Mutations in a minibinder against phosphoglycerate mutase

The target was 2,3-diphosphoglycerate-dependent phosphoglycerate mutase from Bacillota.

Target sequence: MRLYLARHGESEGNVKRLFYGVTDLALTDRGREQARELGEKLAGIHIERCLASPLSRAAETARLALAGRDVPLELCDGLKEQHMGDFENKDYARLLEEFPEQVTGMLEDWSLFPPPGGESYEQVYERTGAVIRSVLERGEDTLIVGHNGALATIFVRLLDMQPKAVNHIWLLHGCYSSIVIGSGMTRLEYFNR

Starting binder sequence: MLLAPLKFPIYLAKRFDKEKFKKLYMNFLKFAGVNMTEEDAKKELKELEKVYDKVIKEDYDNQ

Structure prediction before any mutation:
Amino acid sequence: MRLYLARHGESEGNVKRLFYGVTDLALTDRGREQARELGEKLAGIHIERCLASPLSRAAETARLALAGRDVPLELCDGLKEQHMGDFENKDYARLLEEFPEQVTGMLEDWSLFPPPGGESYEQVYERTGAVIRSVLERGEDTLIVGHNGALATIFVRLLDMQPKAVNHIWLLHGCYSSIVIGSGMTRLEYFNR
Amino acid sequence: MLLAPLKFPIYLAKRFDKEKFKKLYMNFLKFAGVNMTEEDAKKELKELEKVYDKVIKEDYDNQ
């Protein structure tokens, strides 16, 4: 089977410089354009189902990318971005002044530093892992639309990486990645195509 | 979109060497969701080096 992984398009939170994990911020006009560009890249690709984060930026990206296709879309809570706790919906500049050590620590290694009142890396890894186990049991060619942090944990799991490898996985808006899975073998096929 | 106020790059430049400053700031841009080509990244890193060098020069001149 093939697993396709795509980050949501640009959102209001990106433009506003917010920490906004589970805060439900919408796509920008550029973000919707990126979702349609993703759809053009996926147009010739066999996809049997799509799972998306229920956060509107991811759900709308999935809908736009699959517009005009007969691909079932399911919203999965397990695909939400990391809950950023006390940092949610706050300006980066303010957080850097108020919590400089915490923000710097998170930027150094996401896998070791949960935001206060938020999710740890391991909590995200486990809930995305539950989604992946269900996808693998069905064996269908699947598109997953989500967020950089949550999707990075899927790469770590499927490619047998160390947790700190999430700091090196930068998924671009309007791109997809693909992993081929079967017969006891797993291969990264494309990254940010 | 760099886009954060200059306080953050100044904070990092005062606390870390040039290479760690650049690494942490690029991680900030990743976290902020910036789509960057290789050319955009080179341009951004070049601007960050200017900020770093200015911060270090001001600290030296103020001693």
């Amino acid at each position: 089977m093939r697993l396709y992984l795509a980050r949501h398009g640009e959102s209001e939170g990106n433009v506003k410089r917010l920490f906004y994990g589970v805060t439900d911020l919408a796509l920008t006009d550029r973000g919707r354009e990126q979702a349609r560009e993703l759809g053009e890249k996926l147009a010739g690709i066999h996809i049997e189902r799509c799972l998306a984060s229920p956060l509107s930026r991811a759900a709308e990206t999935a809908r736009l990318a699959l517009a005009g296709r007969d691909v079932p879309l399911e919203l999965c809570d397990g695909l939400k971005e990391q809950h950023m706790g006390d940092f949610e919906n706050k300006d980066y500049a303010r957080l850097l002044e108020e919590f400089p050590e915490q923000v710097t620590g998170m930027l150094e290694d996401w896998s070791l530093f949960p935001p206060p009142g938020g999710e740890s890396y391991e909590q995200v890894y486990e809930r995305t892992g539950a989604v992946i186990r269900s996808v693998l049991e069905r064996g269908e060619d699947t598109l997953i639309v989500g967020h950089n942090g949550a999707l990075a944990t899927i790469f770590v799991r499927l490619l047998d990486m160390q947790p700190k490898a999430v700091n090196h996985i930068w998924l671009l808006h309007g791109c997809y990645s693909s992993i081929v899975i079967g017969s006891g073998m797993t291969r990264l096929e494309y990254f940010n195509r | 979109m760099l886009l954060a106020p200059l306080k953050f790059p100044i904070y990092l430049a005062k606390r870390f060497d040039k290479e760690k400053f650049k690494k942490l700031y690029m991680n900030f841009l990743k976290f902020a969701g910036v789509n960057m080509t290789e050319e955009d990244a080179k341009k951004e890193l070049k601007e960050l080096e200017k900020v770093y060098d200015k911060v270090i020069k001001e600290d030296y001149d103020n001693q």

All structures and binding changes were computed, and none was confirmed by measurement.

Trial 1. K30F/G33L was predicted to enhance affinity over the starting binder and became the reference, the best design so far. Binder Lys30 had hydrogen-bonded to the backbone of target Asn167 and touched Trp170; Phe30 lay against both and His168. Leu33 traded glycine's backbone bond to target His173 for contact with Trp170. The pose shifted, and binder Val34 gained a backbone bond to target Arg7. Covering the tryptophan with nonpolar groups may have helped, though neither mutation was tested alone.

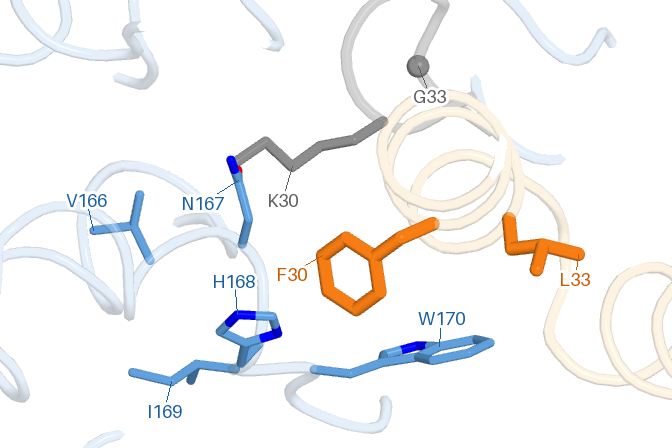
K30F/G33L near target Asn167, His168 and Trp170, with old side chains gray, new ones orange and target residues blue. The close-ups each come from a single predicted structure, whose polar contacts are dashed; the text goes by what most predictions agree on, which may be fewer bonds.

Trial 2. The F30Q/L45I variant was predicted to bind less avidly than the reference. Polar Gln30 kept target Trp170 but lost Asn167 and His168, while Ile45, in the binder's third helix, lost leucine's contact with Trp170. Either loss could have mattered.

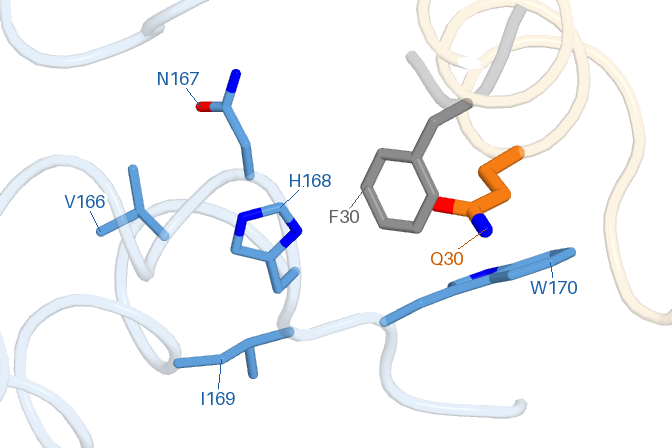
F30Q beside target Asn167, His168 and Trp170.

Trial 3. D17P/F30K/K57E was modelled as detrimental to binding. The restored Lys30 touched target Trp170 and bonded to the Val166 backbone, but the pose moved and binder Val34 lost Arg7, Asn148 and Trp170. Binder positions 17 and 57 had no stable target contacts before or after, which pointed tentatively to the loss of Phe30.

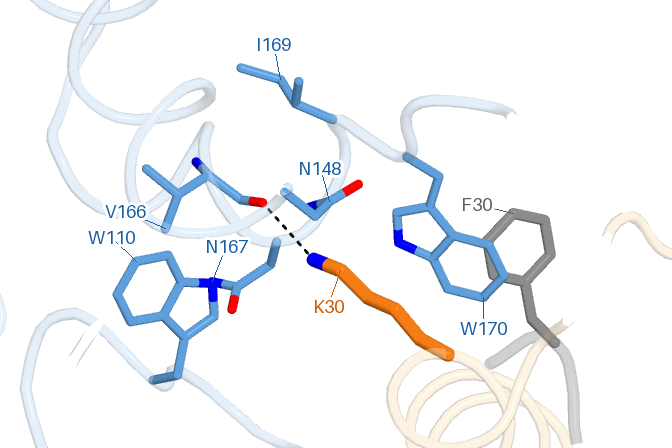
F30K near target Val166, Asn167 and Trp170.

Trial 4. With L24S/N35P, predicted engagement with the target faded, and no reliable complex emerged. Binder Leu24 had rested on target Leu107 and Glu108, and the Asn35 backbone had bonded to target Asn14. Serine offers little nonpolar surface, and proline restricts the backbone and lacks an amide hydrogen, so both were plausible causes.

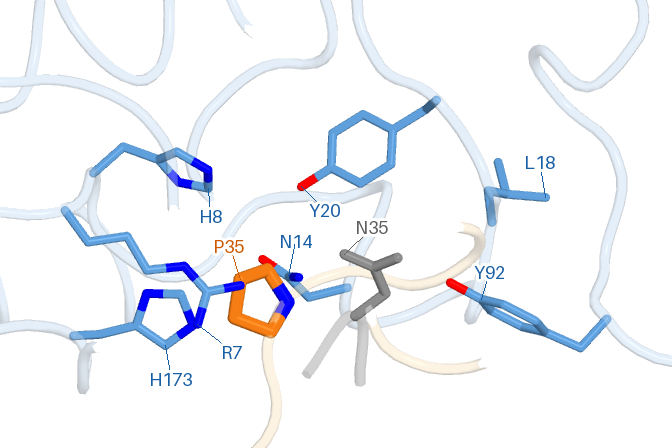
N35P laid onto the reference pose near target Asn14 and Leu18.

Trial 5. V34K alone was computed to reduce affinity. At the end of the binder's second helix, Lys34 still touched target Trp170 but lost valine's contact with Asn148 and its backbone bond to Arg7. A long, positive side chain probably fitted poorly so near an arginine.

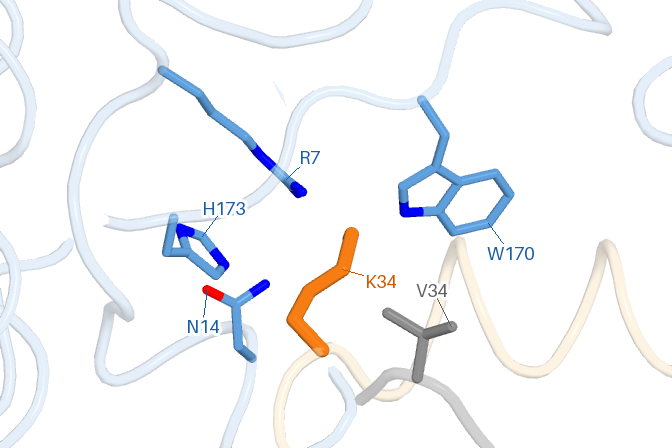
V34K near target Arg7 and Trp170.

Trial 6. The K20L/E44D variant was expected to bind less avidly, and its placement was uncertain. Binder Lys20 and Glu44 had formed salt bridges with target Glu108 and Arg17, respectively. Leucine removed the charge needed for the first, and the shorter aspartate may have fallen short of the second.

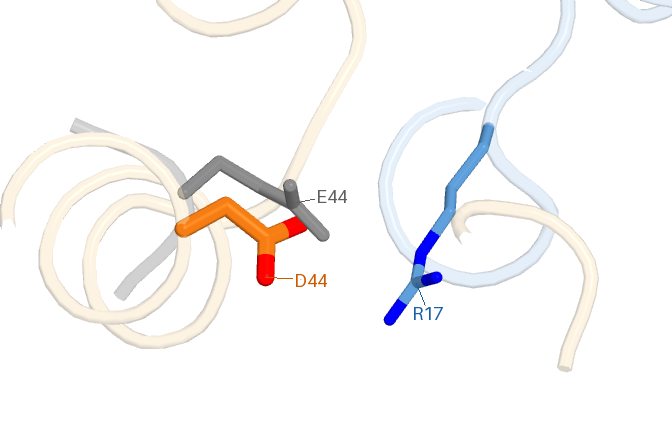
E44D beside target Arg17.

Trial 7. F30M/E38K/A41K was predicted to harm binding and gave no dependable pose. It removed the binder's ring at target Asn167, His168 and Trp170, reversed the charge of Glu38 beside target Leu172 and His173, and put a long lysine where Ala41 had met Trp170. These effects could not be separated.

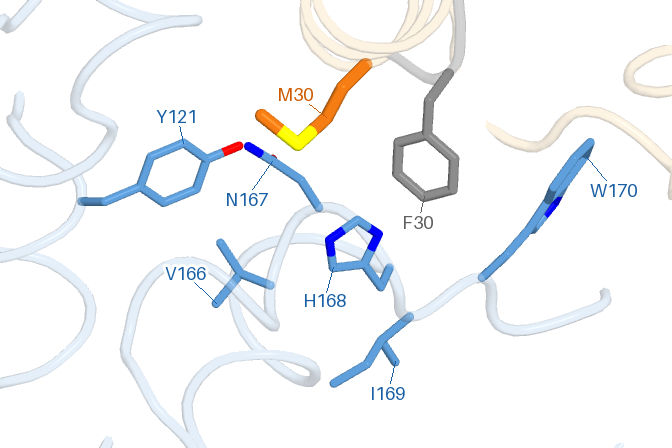
F30M laid onto the reference pose near target Asn167, His168 and Trp170.

Trial 8. Modelled engagement weakened with M1S/M36F, which could not be placed with confidence. Binder Met1 had only grazed target Arg17, whereas Met36, in the loop after the second helix, lay against it. A rigid ring may have suited that space less well than flexible methionine.

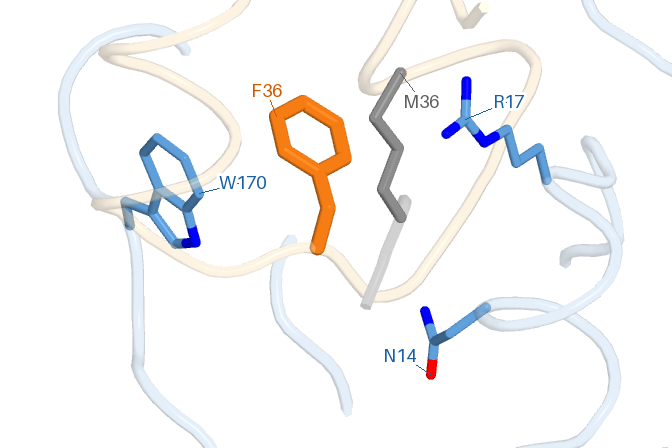
M36F laid onto the reference pose near target Asn14, Arg17 and Trp170.

Trial 9. T37A was an affinity-reducing change in the prediction. Binder Thr37 had nestled against target Glu10, Asn14 and Val15. Alanine kept Glu10 and formed a backbone-to-backbone bond with Asn14, but lost the packing on Asn14 and Val15. Threonine's branched shape apparently counted for more than the new bond.

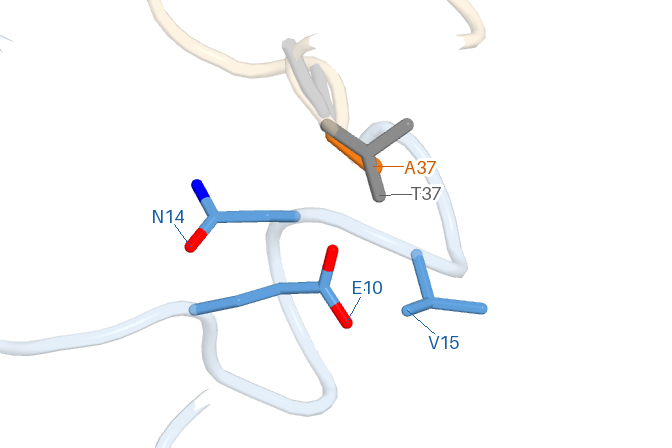
T37A beside target Glu10, Asn14 and Val15.

Trial 10. The K7Y/F30L/T37R variant was predicted to bind less avidly than the reference. Binder Tyr7 exchanged a salt bridge with target Glu97 for a bond to the Ala93 backbone and contact with Leu96. Leu30 lost Trp170 and only brushed Asn167 and His168. Arg37 gained a salt bridge with target Glu10 but lost Asn14. The new contacts seemingly did not repay the losses.

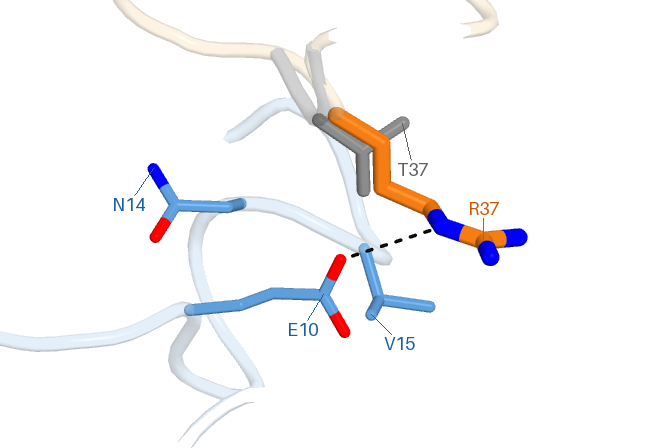
T37R beside target Glu10, Asn14 and Val15.

Trial 11. M1L/T37M/D40S was computed to be very detrimental to binding, with no credible pose. Binder Met1 had been marginal to the interface, but Thr37 had fitted against target Glu10, Asn14 and Val15, and Asp40 had formed a salt bridge with Arg17. Disturbing these neighboring anchors together may explain the size of the drop.

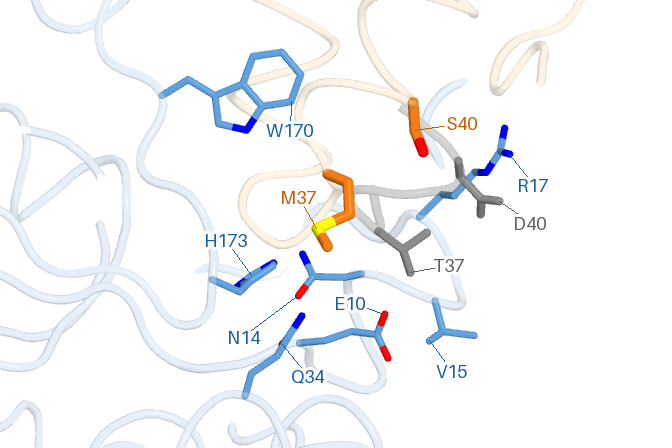
T37M/D40S laid onto the reference pose near target Glu10, Asn14, Val15 and Arg17.

Trial 12. With Y11F, predicted engagement intensified greatly, and the variant became the reference. In the binder's first helix, Tyr11 had rested on target Pro100; Phe11 only skimmed Glu101 and Thr104. Elsewhere, binder Pro5 gained target Tyr92 and Phe31 gained Leu95 and Val103, while Phe30 lost His168 and Val34 lost Asn148. Removing the hydroxyl may have let the helices settle against the nonpolar surface, since the ring's own contacts did not explain the gain.

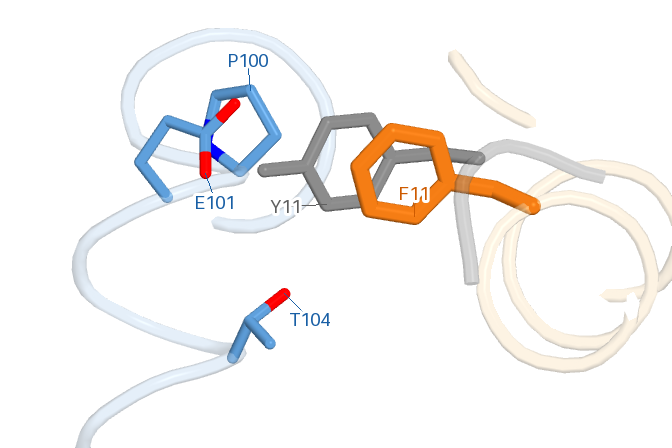
Y11F near target Pro100, Glu101 and Thr104.

Trial 13. I10R/L45E/K57E was computed to reduce affinity sharply and left the pose unresolved. None of these binder positions held a persistent target contact in the reference, so contacts offered no explanation. Replacing nonpolar Leu45 with a charge might have disturbed the binder's own fold.

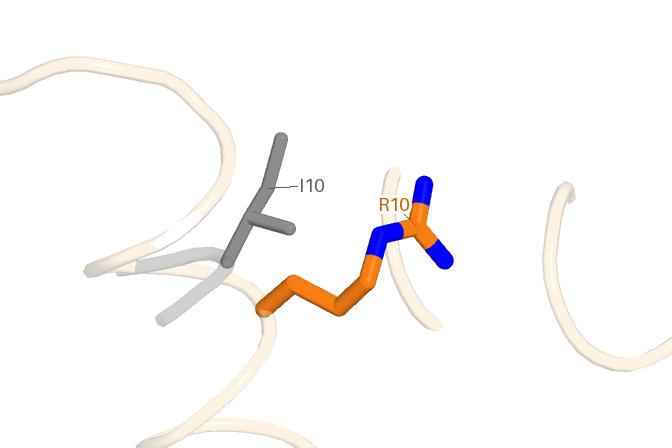
I10R laid onto the reference pose, with no target residue close enough to draw.

Trial 14. The E38M variant was predicted to bind far less avidly. Binder Glu38 had made only glancing contact with target Leu172 and His173, and methionine made no lasting contact. The pose shifted: binder Phe8, Asn27 and Phe28 lost target Val103, Leu107 and Leu96, respectively, although Phe28 gained Phe19 and Asn35 gained His173. The glutamate may have mattered indirectly, perhaps by stabilizing the start of the third helix.

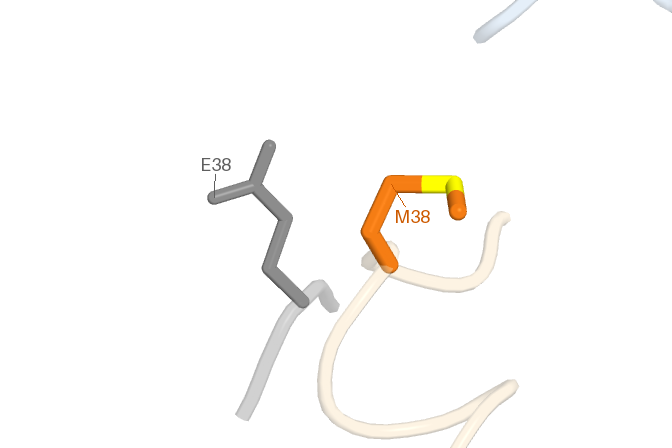
E38M, with no target residue close enough to draw.

Trial 15. F8S/V34M/E44Q was expected to damage binding severely, and no trustworthy complex was obtained. Binder Phe8 had covered target Leu96, Val103 and Leu107, a nonpolar patch that serine could hardly fill. Val34 had contacted target Arg7 and Trp170, and Glu44 had hydrogen-bonded to target Tyr92, so the blame could not be assigned to Ser8 alone.

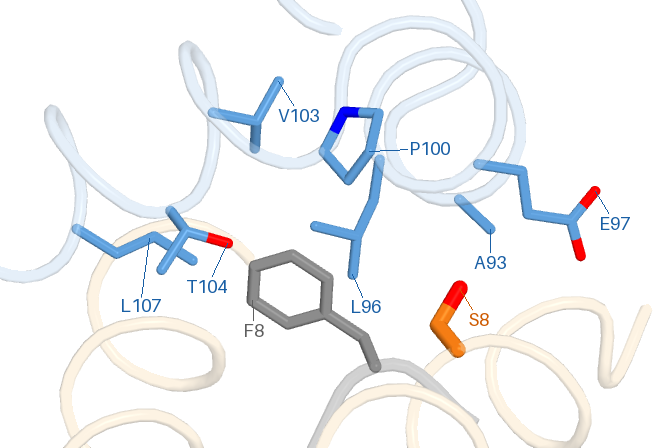
F8S facing target Leu96, Pro100, Val103 and Leu107.

Trial 16. Predicted engagement rose greatly with P9L/I10R/Y52F, which became the reference. None of the mutated residues touched the target consistently before or after. Binder Phe11 gained firmer contact with target Glu101 and Phe31 lost Met106, hardly accounting for the result. Replacing a proline may have steadied the first helix, but no mutation was isolated. Arg10, also present in trial 13, was evidently tolerable here.

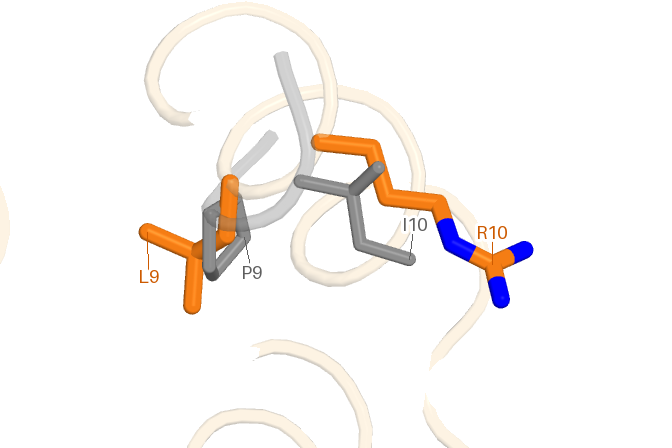
P9L/I10R, with no target residue close enough to draw.

Trial 17. F8E/L24N was predicted to be strongly affinity-reducing and yielded no convincing pose. Binder Phe8 had lain across target Leu96, Pro100, Val103 and Leu107, and Leu24 against Leu107 and Glu108. Charged and polar replacements probably could not cover this largely hydrophobic surface, consistent with trials 4 and 15.

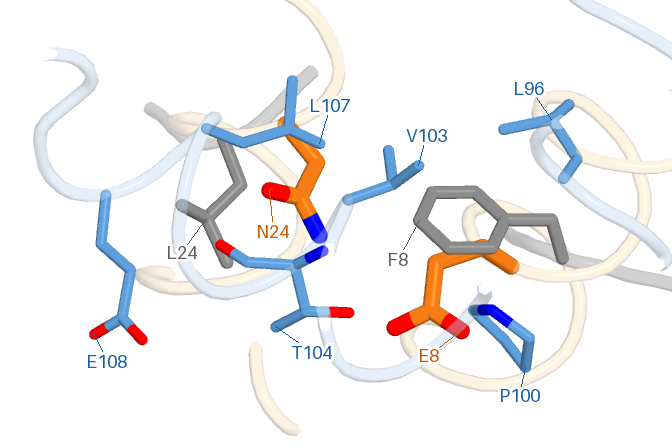
F8E/L24N laid onto the reference pose near target Leu96, Val103, Leu107 and Glu108.

Trial 18. The F11R/F30E/L33E variant was expected to bind far less avidly than the reference. Binder Arg11 and Glu33 formed salt bridges with target Glu101 and Arg7, respectively, but Glu33 lost Trp170 and Glu30 lost Asn167. The pose moved, and binder Ala4 and Pro5 lost their hold on target Ala93, Glu97 and Tyr92. Charge pairing appeared a poor substitute for nonpolar packing.

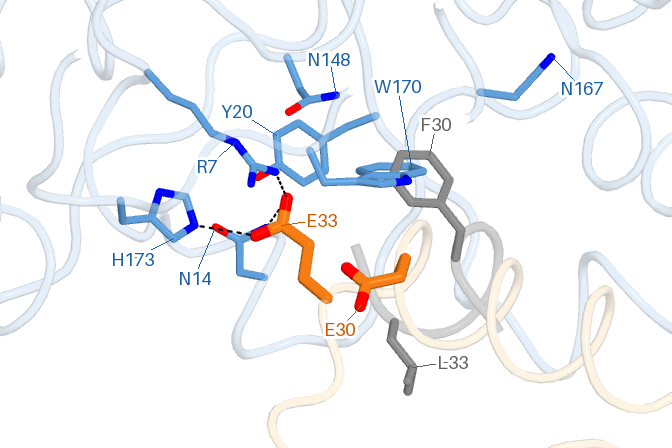
L33E/F30E near target Arg7, Asn167 and Trp170.

The best design came from trial 16 and carried P9L/I10R/Y11F/K30F/G33L/Y52F. It was predicted to bind far better than the starting binder, with a confidently modelled interface.

Final binder sequence: MLLAPLKFLRFLAKRFDKEKFKKLYMNFLFFALVNMTEEDAKKELKELEKVFDKVIKEDYDNQ

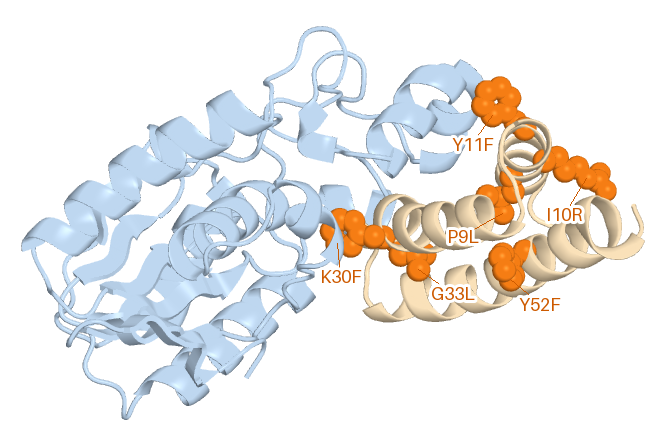
The final complex, with the target pale blue, the binder pale orange and side chains differing from the start as orange spheres.

The predictions favored large nonpolar side chains at two sites. Binder Phe8, Leu24, Phe28 and Phe31 covered the target surface around Tyr92, Leu96, Val103 and Leu107, with phenylalanine preferred over tyrosine at nearby position 11. Binder Phe30, Leu33 and Val34 gathered on target Trp170. Polar contacts completed the favored interface: binder Thr37 against target Glu10, Asn14 and Val15, and salt bridges from binder Asp40 and Glu44 to target Arg17 and from binder Lys20 to target Glu108. Away from the interface, binder Leu9, Arg10 and Phe52 were favored as a set.

The predictions argued against lysine at binder position 34, alanine at 37 and methionine at 38. With less certainty, because other mutations accompanied them, they also disfavored polar residues at 8 and 24, replacing Phe30, and trading nonpolar packing for new salt bridges.